Engineer: What is the target?

Analyst: A DUF4936 family protein from Pseudomonadota, possibly just one domain of it. The binder is a nanobody. All structures and effects here are predicted, and none rests on measured binding.

Engineer: The target sequence is: MTDLYVYYRVARPRLTEARAAAAAVLDTMAASSGVTGTLHQRADDALTWMEVYRNIPDADPFLVTLDAAVDAAGLMACLDGERHVERFILCA

The starting nanobody, numbered sequentially rather than by an antibody scheme, is: QVQLVESGGGLVQAGGSLRLSCAASGSDFSFDSLGWYRQAPGKQRELVATINSGGRTYYADSVKGRFTISRDNAKNTVYLQMNSLKPEDTAVYYCRHTEGRFGIITDYWGQGTQVTVSS

In silico complex, binder last:
Amino acid sequence: MTDLYVYYRVARPRLTEARAAAAAVLDTMAASSGVTGTLHQRADDALTWMEVYRNIPDADPFLVTLDAAVDAAGLMACLDGERHVERFILCA
Amino acid sequence: QVQLVESGGGLVQAGGSLRLSCAASGSDFSFDSLGWYRQAPGKQRELVATINSGGRTYYADSVKGRFTISRDNAKNTVYLQMNSLKPEDTAVYYCRHTEGRFGIITDYWGQGTQVTVSS
């Protein structure tokens, strides 16, 4: 089981569009994988967001589907820079 | 301290080509995102192209099909091949490196290299 932490900086003029696009990404992933993600903003920087996806059985196909959902929602056009992904597993 | 040094700018006729290079030096750091931005006089800095650690590229619509971004990880260097240059490509071109760790995104910018395209 893998947890994914996905974070990025949003372009301020695109904030409303970014919110809609990120919501669409989370919805797509819940529908396709059953994994319900959550969207957070950095407490000291409202333009740095984090998507958290927990308890992923197979991270590699999940990430392929996630990339497709991001492209379909047009999220990258709303960002200042790239999406950053970190993988964690529960300690035994 | 990470330093980014751009090179390859200059004066070129419309329809010509230039290749920009950006070399990273200083501390060891892993590349999450490498990119090129440009700023024309009186305009805001705009994205030109990015390439991530997995090799995935993104291009602004205004340069798609004409510009190609690439990276050489062994040299810590990113390149921008610019073909079919137009006067509207005239700008200072900046290299940007970003890295992220646990919700912290750190930007490194070069000093810029001038590209001038004459008609």
């Amino acid at each position: 089981m893998t947890d994914l932490y996905v974070y990025y900086r949003v372009a301020r003029p695109r904030l409303t569009e970014a919110r809609a696009a990120a919501a669409a990404v989370l919805d797509t992933m819940a529908a396709s994988s059953g994994v319900t993600g959550t969207l957070h903003q950095r407490a000291d920087d409202a333009l740095t967001w984090m998507e958290v996806y927990r308890n992923i059985p197979d991270a590699d196909p999940f990430l392929v589907t996630l990339d497709a959902a991001v492209d379909a929602a047009g999220l990258m056009a709303c960002l200042d820079g790239e999406r950053h992904v970190e993988r964690f597993i529960l300690c035994a | 301290q990470v330093q980014l040094v751009e090179s390859g700018g200059g004066l070129v006729q419309a329809g010509g080509s230039l290749r920009l290079s950006c070399a990273a030096s200083g501390s060891d750091f892993s590349f999450d995102s490498l990119g090129w931005y440009r700023q024309a006089p009186g305009k805001q800095r705009e994205l030109v192209a990015t390439i991530n650690s997995g090799g995935r590229t993104y291009y602004a619509d205004s340069v798609k099909g004409r510009f190609t971004i690439s990276r050489d990880n062994a040299k810590n260097t990113v390149y921008l091949q610019m073909n079919s240059l137009k006067p509207e490509d005239t700008a200072v071109y900046y290299c940007r490196h970003t890295e992220g760790r646990f919700g912290i995104i750190t930007d490194y910018w070069g000093q810029g290299t001038q590209v001038t395209v004459s008609s």

Where is the site?

Analyst: It spans the target's strands and neighboring loops and helices. Nanobody CDR3 runs along target Y7 to R9, CDR1 and CDR2 meet target E82, and CDR2 reaches the helix bearing target D67 and D71.

Engineer: Nanobody F102 rests against target F88, and its backbone hydrogen-bonds to target E86. Tell me what F102H does to affinity.

Analyst: Leaves it about unchanged in the prediction, so the incumbent, the best design so far, stays. Histidine keeps the backbone bond, but the F88 contact goes, as does nanobody R56's salt bridge to target D67. That ring packing seems dispensable here.

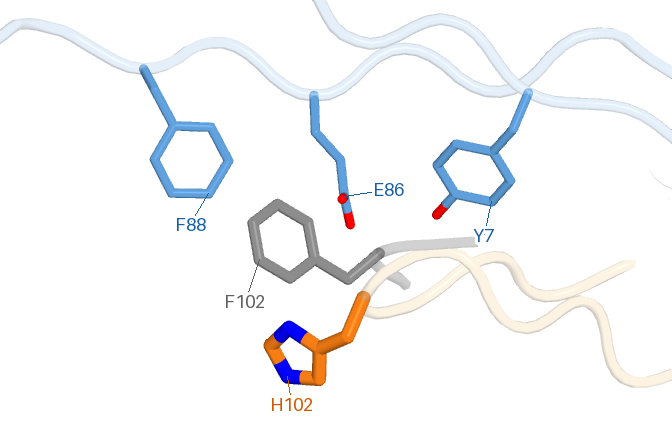
F102H near target Y7, E86 and F88, with the old side chain gray, the new one orange and target residues blue. In every panel, a dashed line is a polar contact in that particular model; the text counts only contacts that most of the models share.

Engineer: Nanobody E99 grazes target H84, while I105 lies against target Y7, Y8, R9 and H84, with a backbone bond to R9. What is the expected outcome of E99Y plus I105F?

Analyst: Probably improved binding, and both carry forward. Y99 makes no steady contact. F105 keeps all four neighbors without the backbone bond. Nanobody S33 gains a hydrogen bond to target H84 and N52 meets target E82, while F102 loses its E86 bond. A ring may fill the patch better, but this variant cannot divide the credit.

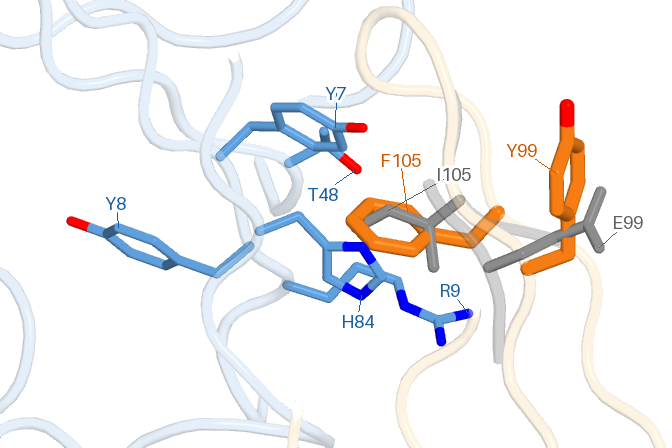
I105F and E99Y, with target Y7, Y8, R9, T48 and H84.

Engineer: I only have budget for variants that improve binding. Nanobody I104 just brushes target R42. Does I104E qualify?

Analyst: It qualifies; predicted binding goes up, making this the incumbent. Glutamate lies against R42 and forms a salt bridge, probably suiting that positive neighbor better than a hydrocarbon does.

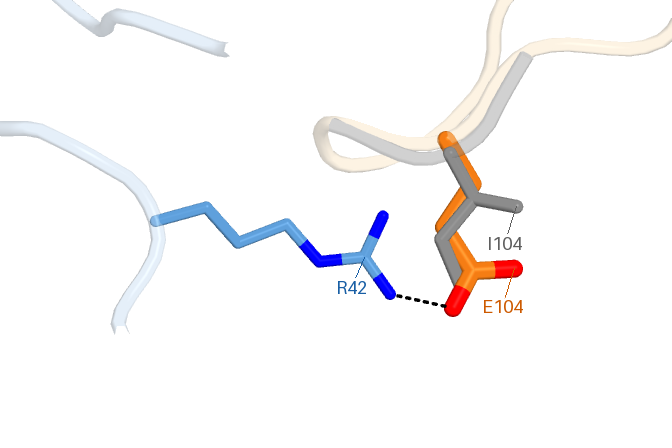
I104E beside target R42.

Engineer: Nanobody R101 hydrogen-bonds through its backbone to target Y7. What does R101W do to affinity?

Analyst: Lowers it in the model, so arginine stays. Tryptophan contacts target E86 and nanobody F102 reaches target M50, but the Y7 bond disappears, along with R56's packing against target D67. The bulky ring may pull the loop out of position.

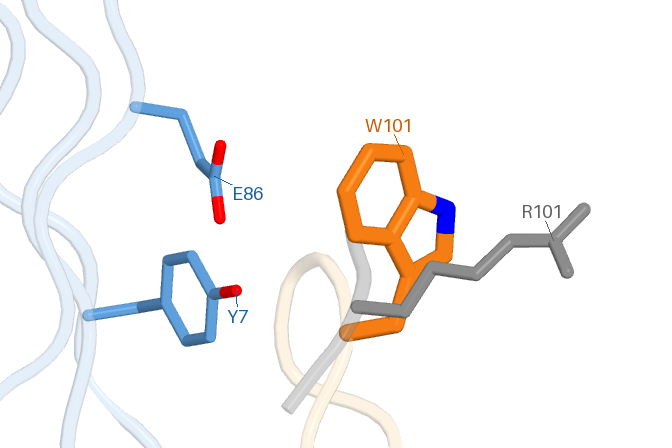
R101W with target Y7 and E86.

Engineer: Nanobody Y58 leans on target M76. What should I expect from Y58V?

Analyst: Probably greatly diminished binding, so it is dropped. No reliable bound arrangement emerges, leaving the new contacts unknown. Valine may be too short to replace the ring against methionine.

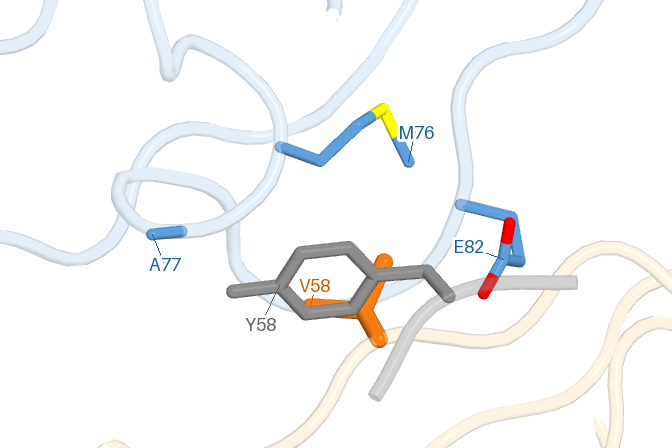
Y58V with target M76, A77 and E82.

Engineer: Nanobody F31 has no stable target contact. Does F31R earn a place in my budget?

Analyst: It does; modelled binding rises, and it joins the incumbent. Arginine only grazes target E86. Attraction between opposite charges may help, though so faint a contact explains little.

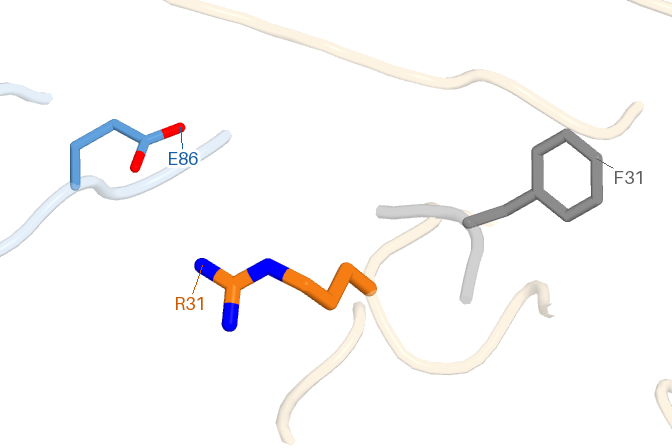
F31R near target E86, with the old binder laid onto the new pose.

Engineer: Nanobody E104 now only skims target Y7 and R42. Tell me what E104L does.

Analyst: Lowers predicted affinity sharply, so glutamate stays. Leucine contacts R42, but nanobody G103 loses its backbone bond to that residue. Since glutamate beats both isoleucine and leucine, negative charge probably matters here even without a persistent salt bridge.

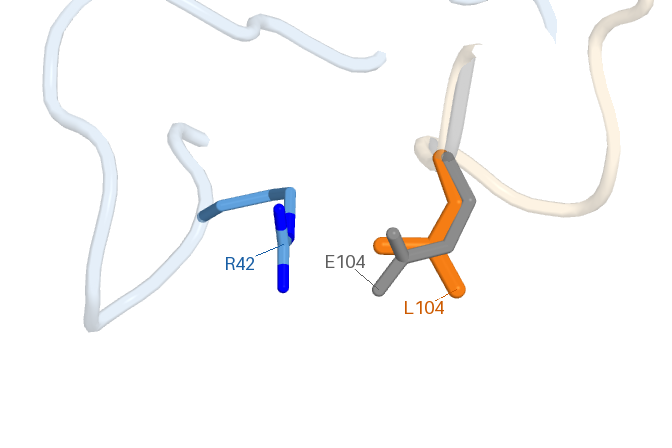
E104L beside target R42.

Engineer: Nanobody F105 sits against target Y7, Y8, R9 and H84. What is the expected outcome of F105Y?

Analyst: Probably much weaker binding, so phenylalanine stays. The model cannot place this variant with confidence. The added hydroxyl may crowd the patch or be buried without a partner.

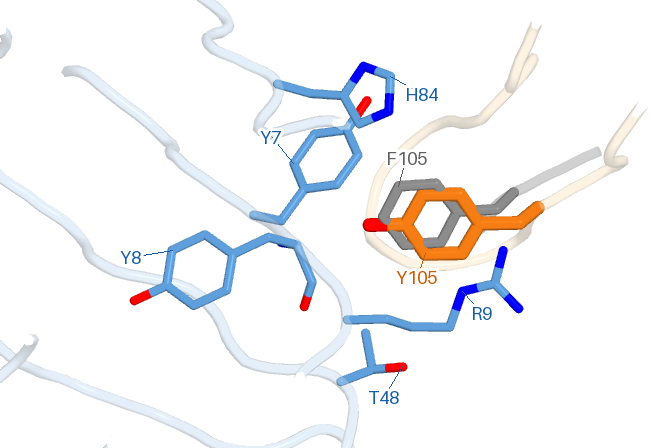
F105Y with target Y7, Y8, R9, T48 and H84.

Engineer: Nanobody I51 lightly touches target E82, and Y58 contacts target M76. Does I51V with Y58E qualify?

Analyst: It doesn't; predicted binding goes down, and neither is kept. Neither new residue holds a contact. Nanobody S33 shifts from target E82 and H84 to G81, and T50 loses its E82 bond while S53 gains bonds there. Losing the tyrosine ring may again hurt, but the substitutions cannot be separated.

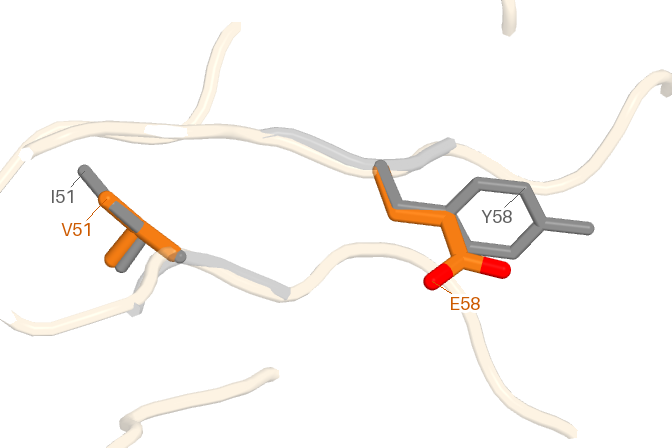
Y58E and I51V, with the old binder laid onto the new pose and no target residue close enough to draw.

Engineer: Nanobody G54 makes no lasting contact. What does G54R do to affinity?

Analyst: Raises it in the prediction, giving a new incumbent. Arginine lies against target L63 and forms a salt bridge with D67. Its long chain and positive tip seem to match a helix offering both hydrophobic surface and negative charge.

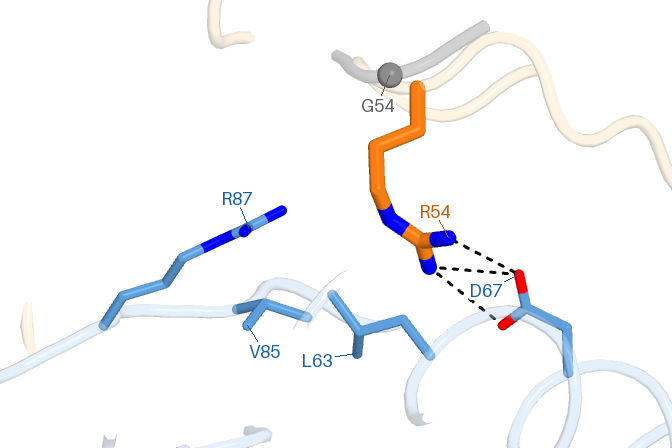
G54R with target L63, D67, V85 and R87.

Engineer: Nanobody G100 makes a backbone hydrogen bond to target Y7. What is expected of G100N?

Analyst: Probably a large loss of binding, so glycine stays. No dependable pose emerges. The loop may need a backbone shape that glycine adopts easily, or lack room for a side chain.

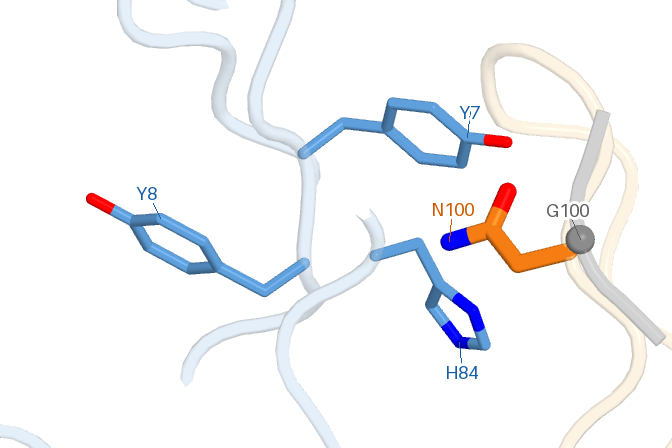
G100N with target Y7, Y8 and H84.

Engineer: Nanobody S33 touches target E82 and H84, hydrogen-bonding to the latter, and G103's backbone bonds to target R42. Is S33L with G103I worth funding?

Analyst: It isn't; computed binding falls steeply, and both are discarded. The complex is too uncertain for reading contacts. Both add bulk at close contacts, and leucine removes serine's hydroxyl, so either could be responsible.

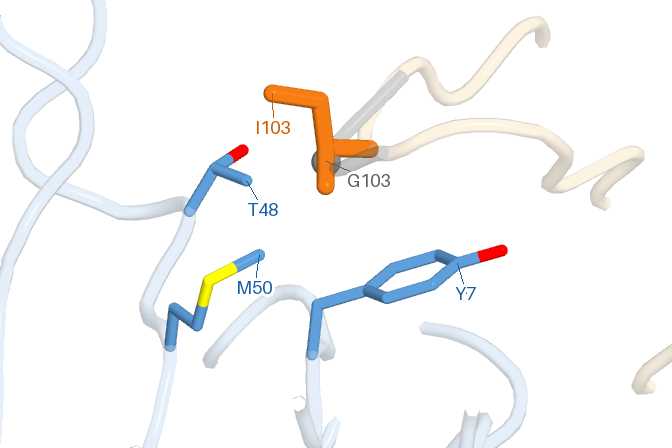
G103I with target Y7, T48 and M50.

Engineer: Tell me what G103L alone does, at that glycine bonded to target R42.

Analyst: Lowers modelled affinity greatly, so it is rejected. Leucine keeps the bond and reaches target Y7 and M50. Nanobody N52, R56 and F105 gain contacts with target D67, A68 and T48 respectively, but the S33 bond to H84 and N52 contact with E82 vanish. Added bulk may shift the whole nanobody, so extra contacts need not mean a better fit.

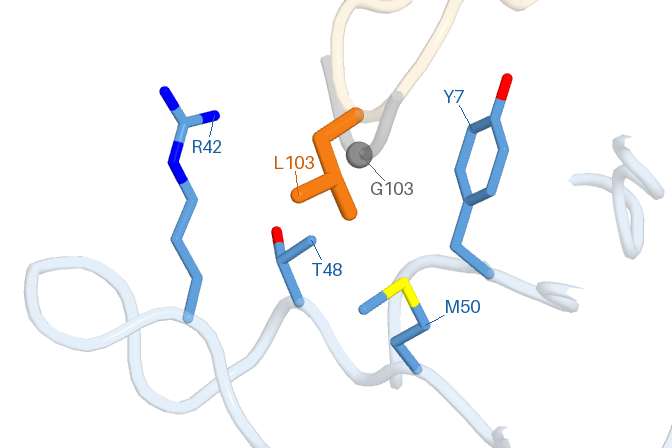
G103L with target Y7, R42, T48 and M50.

Engineer: Nanobody S53 has no steady contact, and R101 has its backbone bond to target Y7. What is the expected outcome of S53D plus R101N?

Analyst: Probably improved binding, and both enter the incumbent. D53 still holds no contact, and N101 preserves the Y7 bond that tryptophan loses. The contacts explain neither the gain nor which substitution supplies it.

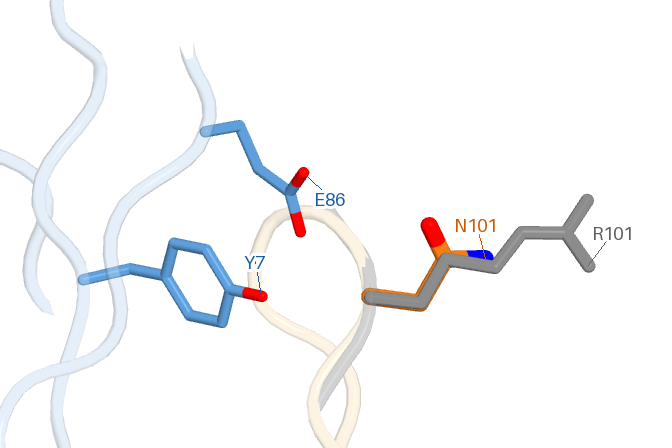
R101N with target Y7 and E86.

Engineer: Nanobody F105 still contacts target Y7, Y8, R9 and H84. Does the reversion F105I qualify?

Analyst: It doesn't; predicted binding drops heavily, so F105 remains. Isoleucine keeps those neighbors and restores the R9 backbone bond, yet nanobody S33 loses its bond to target H84, and R56 its bridge to D67. With tyrosine also disfavored, the patch seems to prefer a plain aromatic ring.

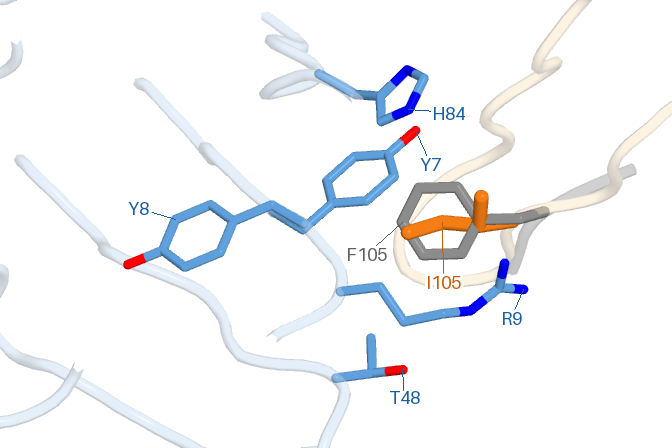
F105I with target Y7, Y8, R9, T48 and H84.

Engineer: Nanobody N52 rests against target E82. What does N52D do to affinity?

Analyst: Lowers it markedly in the model, so asparagine stays. Aspartate holds no contact, and nanobody R54 leaves target L63. The shape is similar, so repulsion from E82 is the likely cause.

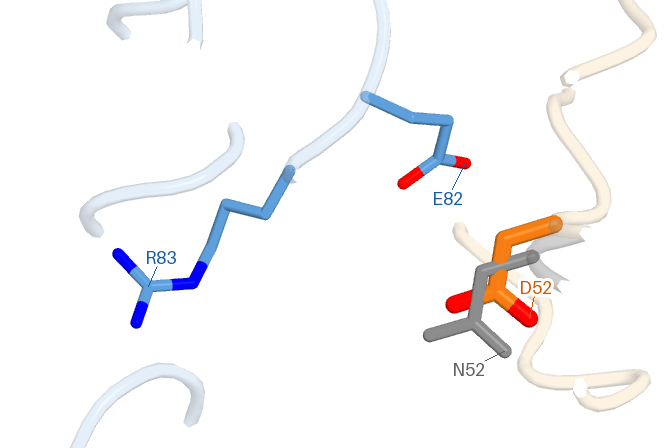
N52D with target E82 and R83.

Engineer: Which design is best overall?

Analyst: The incumbent, carrying F31R, S53D, G54R, E99Y, R101N, I104E and I105F. It is predicted to bind far better than the start, with a confidently modelled interface in which R31 now forms a salt bridge with target E86.

Its sequence is: QVQLVESGGGLVQAGGSLRLSCAASGSDFSRDSLGWYRQAPGKQRELVATINDRGRTYYADSVKGRFTISRDNAKNTVYLQMNSLKPEDTAVYYCRHTYGNFGEFTDYWGQGTQVTVSS

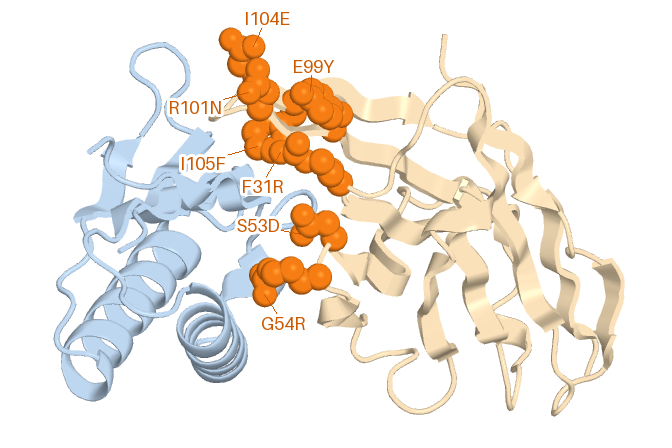
The whole final complex, with the target pale blue, the binder pale orange and side chains that differ from the start as orange spheres.

Engineer: So what does this target want from a binder?

Analyst: The predictions favor a CDR3 that fits closely along the strands. Nanobody G100 and N101 make backbone bonds to target Y7, G103 bonds to target R42, and F105 covers target Y7, Y8, R9 and H84.

Around that, they favor complementary charge: nanobody R31 facing target E86, R54 and R56 facing the acidic helix, and E104 near target R42. Nanobody R96 and D107 also pair with target D80 and R9, though neither is varied here. Neutral polar S33, T50 and N52 meet target E82, while nanobody Y58 supplies a ring against target M76.

They disfavor replacing the nanobody's glycines at 100 and 103 with larger residues, tryptophan at 101, aliphatic side chains at 104, isoleucine or tyrosine at 105, losing the ring at 58, and an acid at 52 beside target E82.